Designing a nanobody against a plant calpain domain-containing protein

The target was a peptidase C2 calpain domain-containing protein from lamiids, possibly a single domain of it.

Target sequence: MRYSIHSQWRGYSAGGCQDYDSWHQNPQFRLRAMGPDASLPIHVFITLTQGVSFSRTTAGFKNFQSSHDSQMFYIGMRILKTRGRRAAYNIYLHESVGGTDYVNSREISCEMVLDPDPKGYTIVPTTIHPGEEAPFVLSVFTKASVALEAL

Starting nanobody: DVQLVESGGGLVQPGGSLRLSCAASGRTFSLTRFGWFRQAPGKAREFVVAIRGNIIIHDAVSLEGRFTISRDNAKNTVYLQINSLRPEDTAVYYCASIPALRWDITWKEENMDYWGQGTLVTVSS

Predicted starting complex, target first:
């Protein structure tokens, strides 16, 4: 089964990676196992796909992008055990259960087994630097019944 | 594929100030984490101060406010301002970095991926 959510890094929500104060402002998502699967470990494959970066509109030439405007960002994601809540500005190492490196790619993925947690897990997809703006799709592939929802 | 080059070292009198620079070149896009280390003669290299994104990380010595780190992203350059210089500050100062790949950082010599060649600071009366 595939569960997807469309979102974007934009304005205050383009918070950048965990090295910045604005990290906690990124869009965040709760992944939670449902029904009989809520008491069992689940195997998940998680993907993050970035769209075309937002660019300034210029009259008559919207199809033309400079190399800076059309450049893909470095993207990454972190999966946290924060009792189904948004990650705070300061988070501790033990709250991270997995994630990716930051990669300059249209799409990245990670695969993991998540232990049962009735409150679920928090997924934080980001770019490296604050102010890097683009649409994205977060997808979860699993045999389990899950809820994927914005926080 | 990343080079770090320190500059700005020299001979200064006690109580003086010095600004060190660390210029980064190569594939620097993912570098958000820079640290300054120093090595006094006959001693192990030790952590002084770092900047992680816009967050400053101090050791116990640098907490006393004589060391200020800053970054100019347009120039890919990190600075270390050293004020109220003391003879015990005499050392080779090194810039070091790691990519934003790792979630956890311990600012120790063995955890750094990139090092500069160092710049000598000598404080003498």
């Amino acid at each position: 089964m595939r569960y997807s959510i469309h979102s974007q890094w934009r304005g205050y929500s383009a918070g950048g990676c965990q090295d910045y104060d604005s990290w906690h402002q990124n869009p965040q998502f709760r992944l939670r196992a449902m029904g009989p699967d809520a008491s069992l470990p689940i195997h998940v494959f998680i993907t993050l796909t970035q769209g075309v970066s937002f660019s300034r509109t210029t009259a008559g030439f919207k199809n033309f992008q400079s190399s800076h405007d059309s450049q893909m960002f470095y993207i990454g994601m972190r999966i946290l055990k924060t009792r189904g809540r948004r990650a705070a500005y300061n988070i501790y190492l033990h709250e991270s259960v997995g994630g990716t490196d930051y990669v300059n790619s249209r799409e990245i993925s990670c695969e993991m087994v998540l232990d049962p947690d009735p409150k679920g897990y928090t997924i934080v997809p980001t770019t490296i630097h604050p102010g890097e703006e683009a649409p994205f799709v977060l997808s979860v592939f699993t045999k389990a019944s899950v809820a994927l929802e914005a926080l | 594929d990343v080079q770090l080059v320190e500059s700005g070292g020299g001979l200064v009198q006690p109580g003086g100030s010095l600004r060190l620079s660390c210029a980064a070149s190569g594939r620097t896009f993912s570098l958000t984490r820079f640290g300054w280390f120093r090595q006094a003669p006959g001693k192990a290299r030790e952590f002084v101060v770092a900047i992680r994104g816009n967050i400053i990380i101090h050791d116990a010595v640098s907490l006393e406010g004589r060391f200020t780190i800053s970054r100019d992203n347009a120039k890919n350059t990190v600075y270390l301002q050293i004020n109220s210089l003391r003879p015990e500050d005499t050392a080779v100062y090194y810039c070091a970095s790691i990519p934003a790949l790792r979630w956890d950082i311990t600012w120790k010599e063995e955890n750094m991926d990139y090092w500069g060649q160092g710049t000598l600071v000598t404080v003498s009366s």

The site consisted mostly of loops. With each chain numbered sequentially, binder Arg33 and Arg52 began in salt bridges with target Asp19, binder Asn54 lay against target Tyr20, and binder Trp103 covered a patch including target Gln18 and Arg78. All structures and binding effects here, however plausible, were computed rather than measured. Each trial altered the baseline, the best design so far.

1. A100M, in CDR3, greatly increased predicted affinity and entered the baseline. Alanine had only grazed the target, whereas the longer, flexible methionine rested against target Asp19, Tyr20 and Ile128, probably filling vacant space. CDR1 contacts also shifted: binder Leu31 reached target Ile128, while binder Phe29 let go of target Tyr74 and His129.

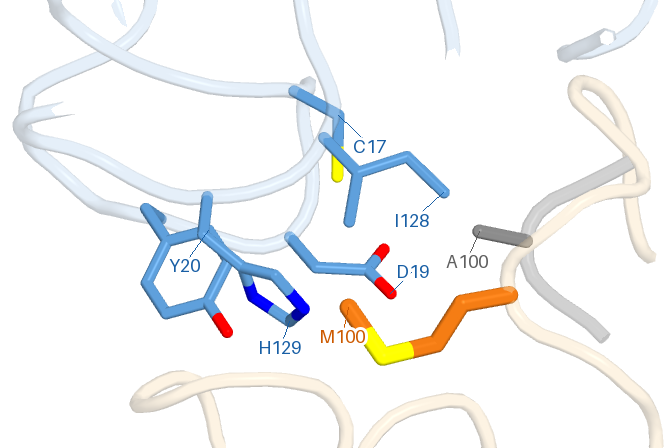
A100M beside target Asp19, Tyr20 and Ile128, with the old side chain gray, the new one orange and target residues blue. Here and below, any dashes link polar atoms that lie close in one sampled model; the text follows the consensus of the predictions, so the two can differ.

2. With S30D, N54L, M100P and R102S, the modelled interface deteriorated sharply. Leucine lost Asn54's hydrogen bonds to the backbone of target Asp19 and Asp21, and proline kept only target Ile128 among methionine's partners. Binder positions 30 and 102 remained peripheral, so the losses along the target's Asp19 loop seemed the likelier cause.

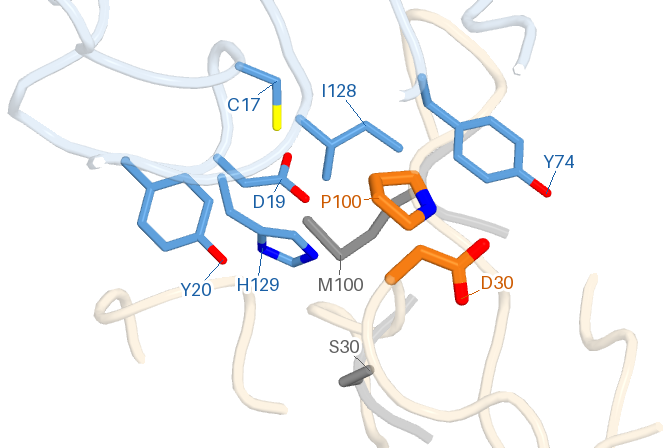
M100P and S30D with target Asp19, Tyr20, Ile128 and His129.

3. R52K, N54R, I55M and I105R were predicted to impair binding severely. Lysine kept Arg52's charge but lost its salt bridge to target Asp19 and hydrogen bonds to target Gln18 and Tyr92, suggesting that arginine's branched guanidinium group mattered. Binder Met55 lost isoleucine's packing, and position 105 stayed clear of the target. A new salt bridge from binder Arg54 to target Asp21 did not compensate.

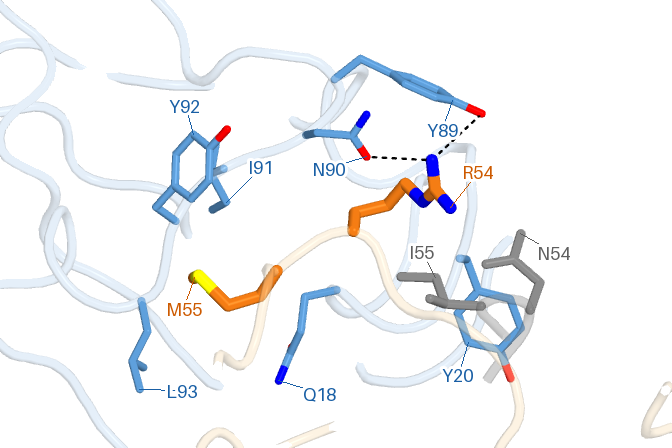
N54R and I55M near target Gln18, Tyr20 and Tyr89, with the old binder laid onto the new pose.

4. R52Y and N54Q, both in CDR2, made the modelled interaction much weaker. Tyrosine still touched target Asp19, and glutamine target Tyr20, but the salt bridge and hydrogen bonds from these positions vanished. Contact alone apparently could not replace well-placed polar groups.

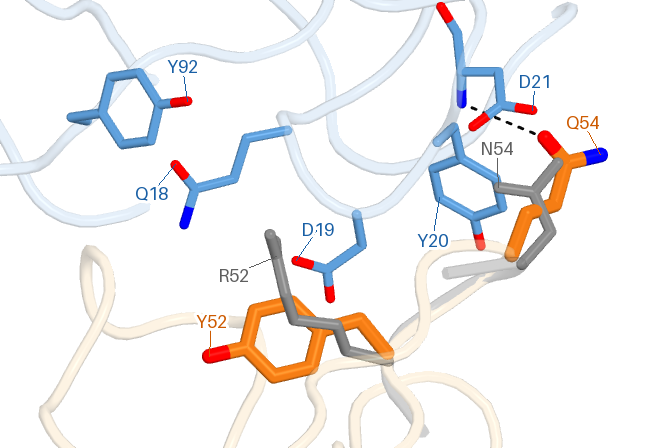
R52Y and N54Q with target Gln18 through Asp21 and Tyr92.

5. Predicted affinity decreased with L101H in CDR3. Histidine preserved the backbone hydrogen bond to target Tyr102 but lost leucine's contact with target Tyr74. That aromatic ring probably suited a nonpolar neighbour better than a polar imidazole.

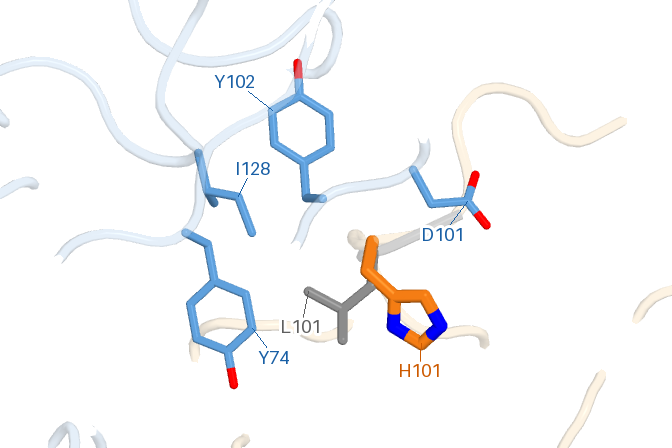
L101H with target Tyr74, Asp101 and Tyr102.

6. N54K with L101R was predicted to be harmful. Lysine gave up asparagine's hydrogen bonds, and neighbouring binder Ile55 lost contact with target Tyr20. Binder Arg101 still met target Tyr74 and bonded to the backbone of target Tyr102, but no longer nestled against the latter. Either change could have been responsible.

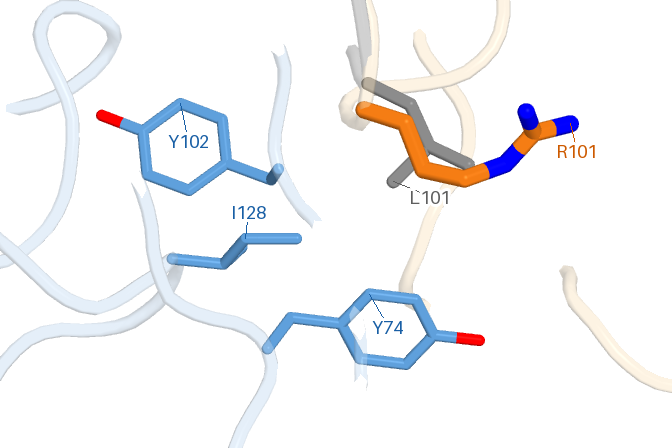
L101R with target Tyr74, Tyr102 and Ile128.

7. The modelled interface deteriorated after S30A, G53V, I55T and L101I. Isoleucine retained leucine's contacts, and position 30 had little to lose, which pointed toward CDR2. There, valine added bulk against target Tyr20, Thr55 disengaged, and Asn54 lost its backbone bond to target Asp19. Binder Arg52's salt bridge moved from target Asp19 to Asp21.

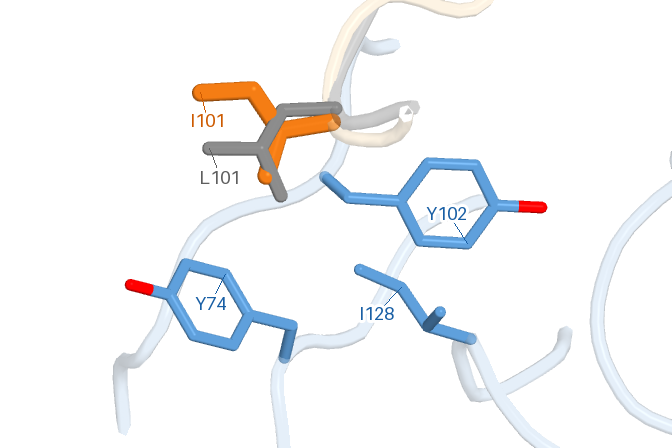
L101I with target Tyr74, Tyr102 and Ile128.

8. R52H and M100N greatly decreased predicted affinity. The binder could not be placed reliably, so its new contacts were unknown. Histidine is shorter than arginine and mostly uncharged, and asparagine is more polar than methionine, so both the salt bridge and the packing at target Asp19 plausibly suffered.

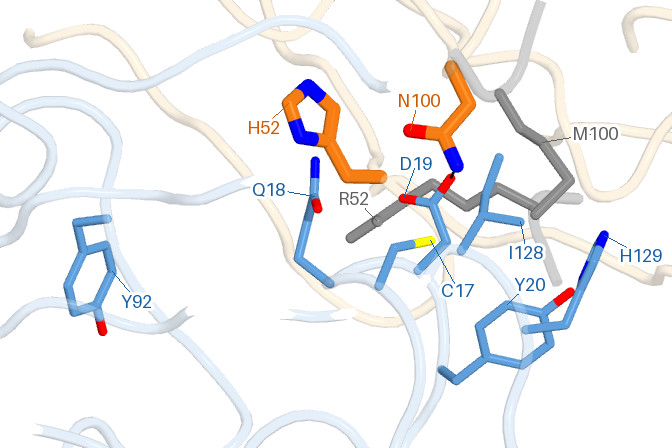
R52H and M100N with target Asp19, Tyr20, Tyr92 and Ile128.

9. The modelled interaction became far weaker with N54L and M100A, and again no dependable arrangement emerged. The pair undid the first trial's change and removed the amide that had bonded to the backbone of target Asp21, so both may have contributed.

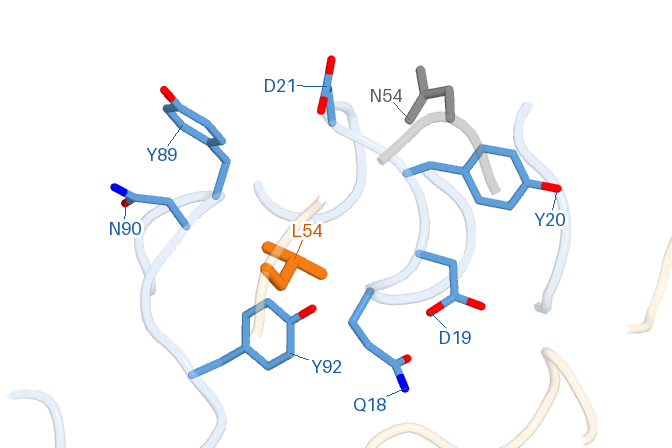
N54L near target Asp19, Tyr20 and Asp21, with the variant laid onto the earlier design's pose.

10. G53S, N54G, R102T and I105T were predicted to impair binding. Binder Ser53 took over Asn54's backbone bond to target Asp19 and its contact with target Tyr20, but the bond to target Asp21 went unreplaced. Both threonines merely brushed the target. The missing bond or glycine's flexibility may have explained the decline.

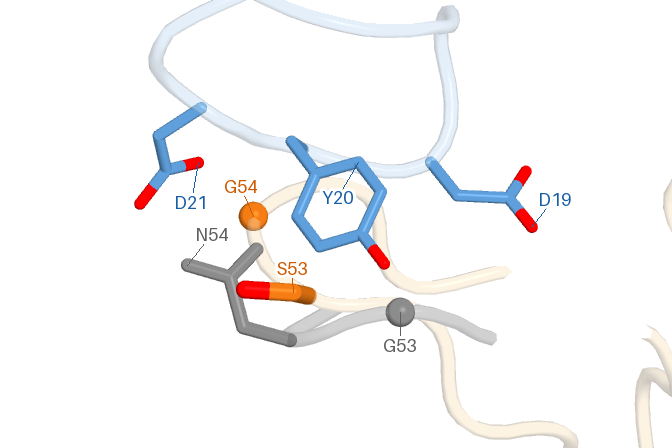
G53S and N54G with target Asp19, Tyr20 and Asp21.

11. I55L, in CDR2, was predicted to be harmless but brought no clear gain and was not kept. Leucine maintained isoleucine's contacts with target Asp19 and Tyr20 and added Asp21, suggesting that either branched nonpolar shape fitted.

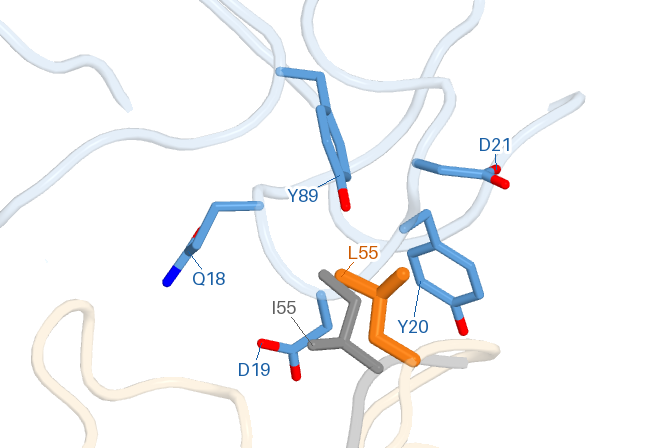
I55L with target Asp19, Tyr20, Asp21 and Tyr89.

12. R33Y, R52K, G53S and L101V caused a steep decrease in predicted affinity. The binder's placement was too uncertain to reveal contacts. Both arginines that had paired with target Asp19 were gone, a plausible cause that could not be separated from the other changes.

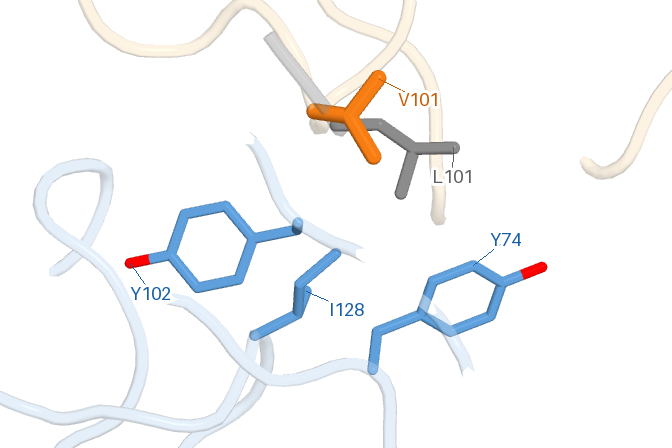
L101V near target Tyr74 and Tyr102, with the variant laid onto the earlier design's pose.

13. Together, I57T, H58N, L101I and W107F weakened the modelled interaction. Isoleucine preserved leucine's contacts, and the other positions had no lasting ones before or after. Yet binder Arg52 lost its salt bridge to target Asp19, and binder Asn54 traded its bond to that residue for bonds to target Gln18 and Ile91. The changes at 57 and 58 may have reshaped CDR2 indirectly.

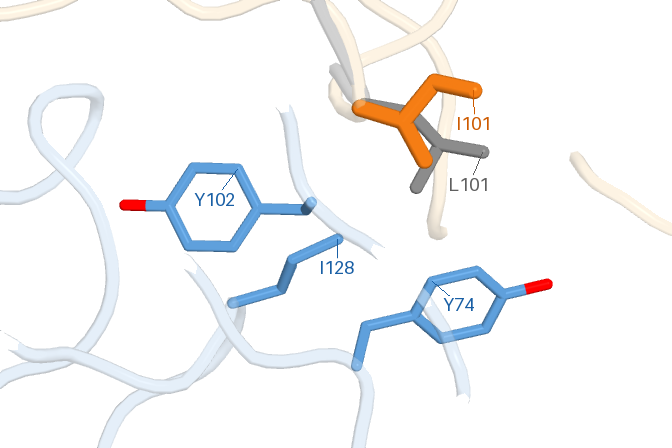
L101I beside target Tyr74, Tyr102 and Ile128.

14. L101I and I105V, both in CDR3, were predicted to improve binding and joined A100M in the baseline. Isoleucine kept the contacts with target Tyr74 and Tyr102, position 105 remained unengaged, and binder Asp104 gained contact with target Leu93. A subtle adjustment of the loop was plausible, but neither change could be credited alone.

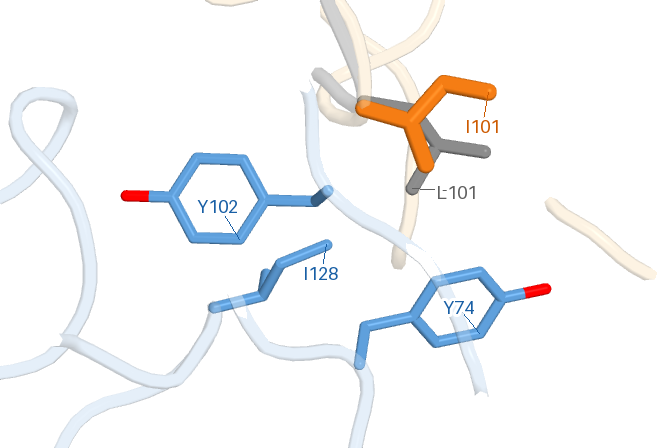
L101I alongside target Tyr74, Tyr102 and Ile128.

15. The modelled interface improved with T28D in CDR1 and I98M, W107F and E109P in CDR3, and all were kept. None of these positions steadily touched the target before or after, and binder Asp104 lost its contact with target Leu93. The contacts did not explain the gain.

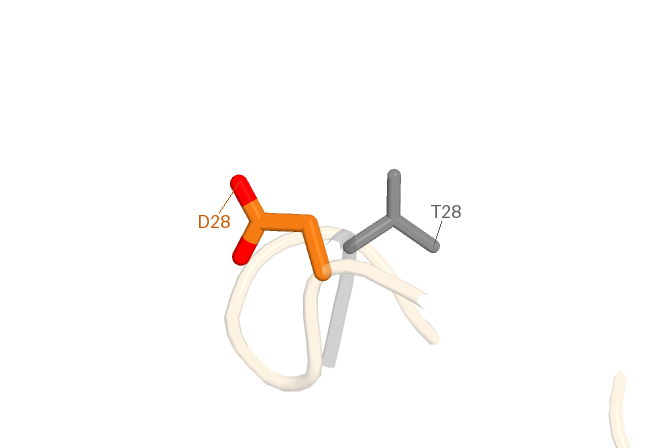
T28D, with no target residue close enough to be drawn.

The best design combined T28D, I98M, A100M, L101I, I105V, W107F and E109P. Its interface was confidently modelled, and its predicted binding was far better than the start's.

Final sequence: DVQLVESGGGLVQPGGSLRLSCAASGRDFSLTRFGWFRQAPGKAREFVVAIRGNIIIHDAVSLEGRFTISRDNAKNTVYLQINSLRPEDTAVYYCASMPMIRWDVTFKPENMDYWGQGTLVTVSS

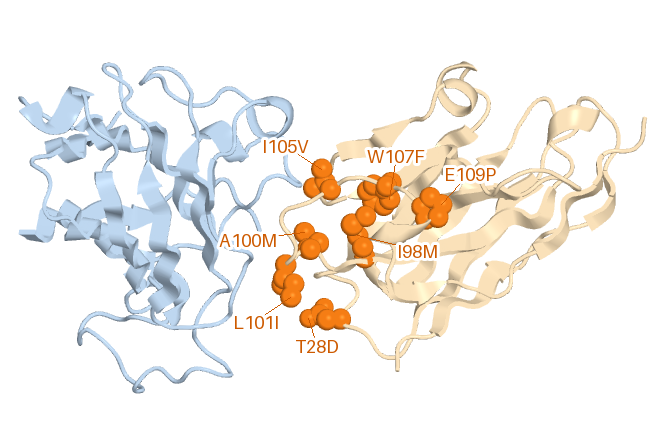
The final complex, with the target pale blue, the binder pale orange and side chains that differ from the start as orange spheres.

The predictions favored a polar grip on the target loop from Gln18 to Asp21: arginines at binder positions 33 and 52 for salt bridges to target Asp19, and asparagine at 54 for hydrogen bonds. Around these they favored nonpolar side chains, with methionine at 100 and isoleucine or leucine at 55 against target Asp19 and Tyr20, and isoleucine or leucine at 101 against target Tyr74 and Tyr102. Binder Leu31 and Trp103 also carried the final interface but were never varied, and binder Val105 ended against target Gln18 and Tyr92.

The predictions argued against histidine at binder position 101 and, though only from combined changes, against replacing Arg52, Asn54 or Met100, even with similar residues such as lysine at 52 or glutamine at 54.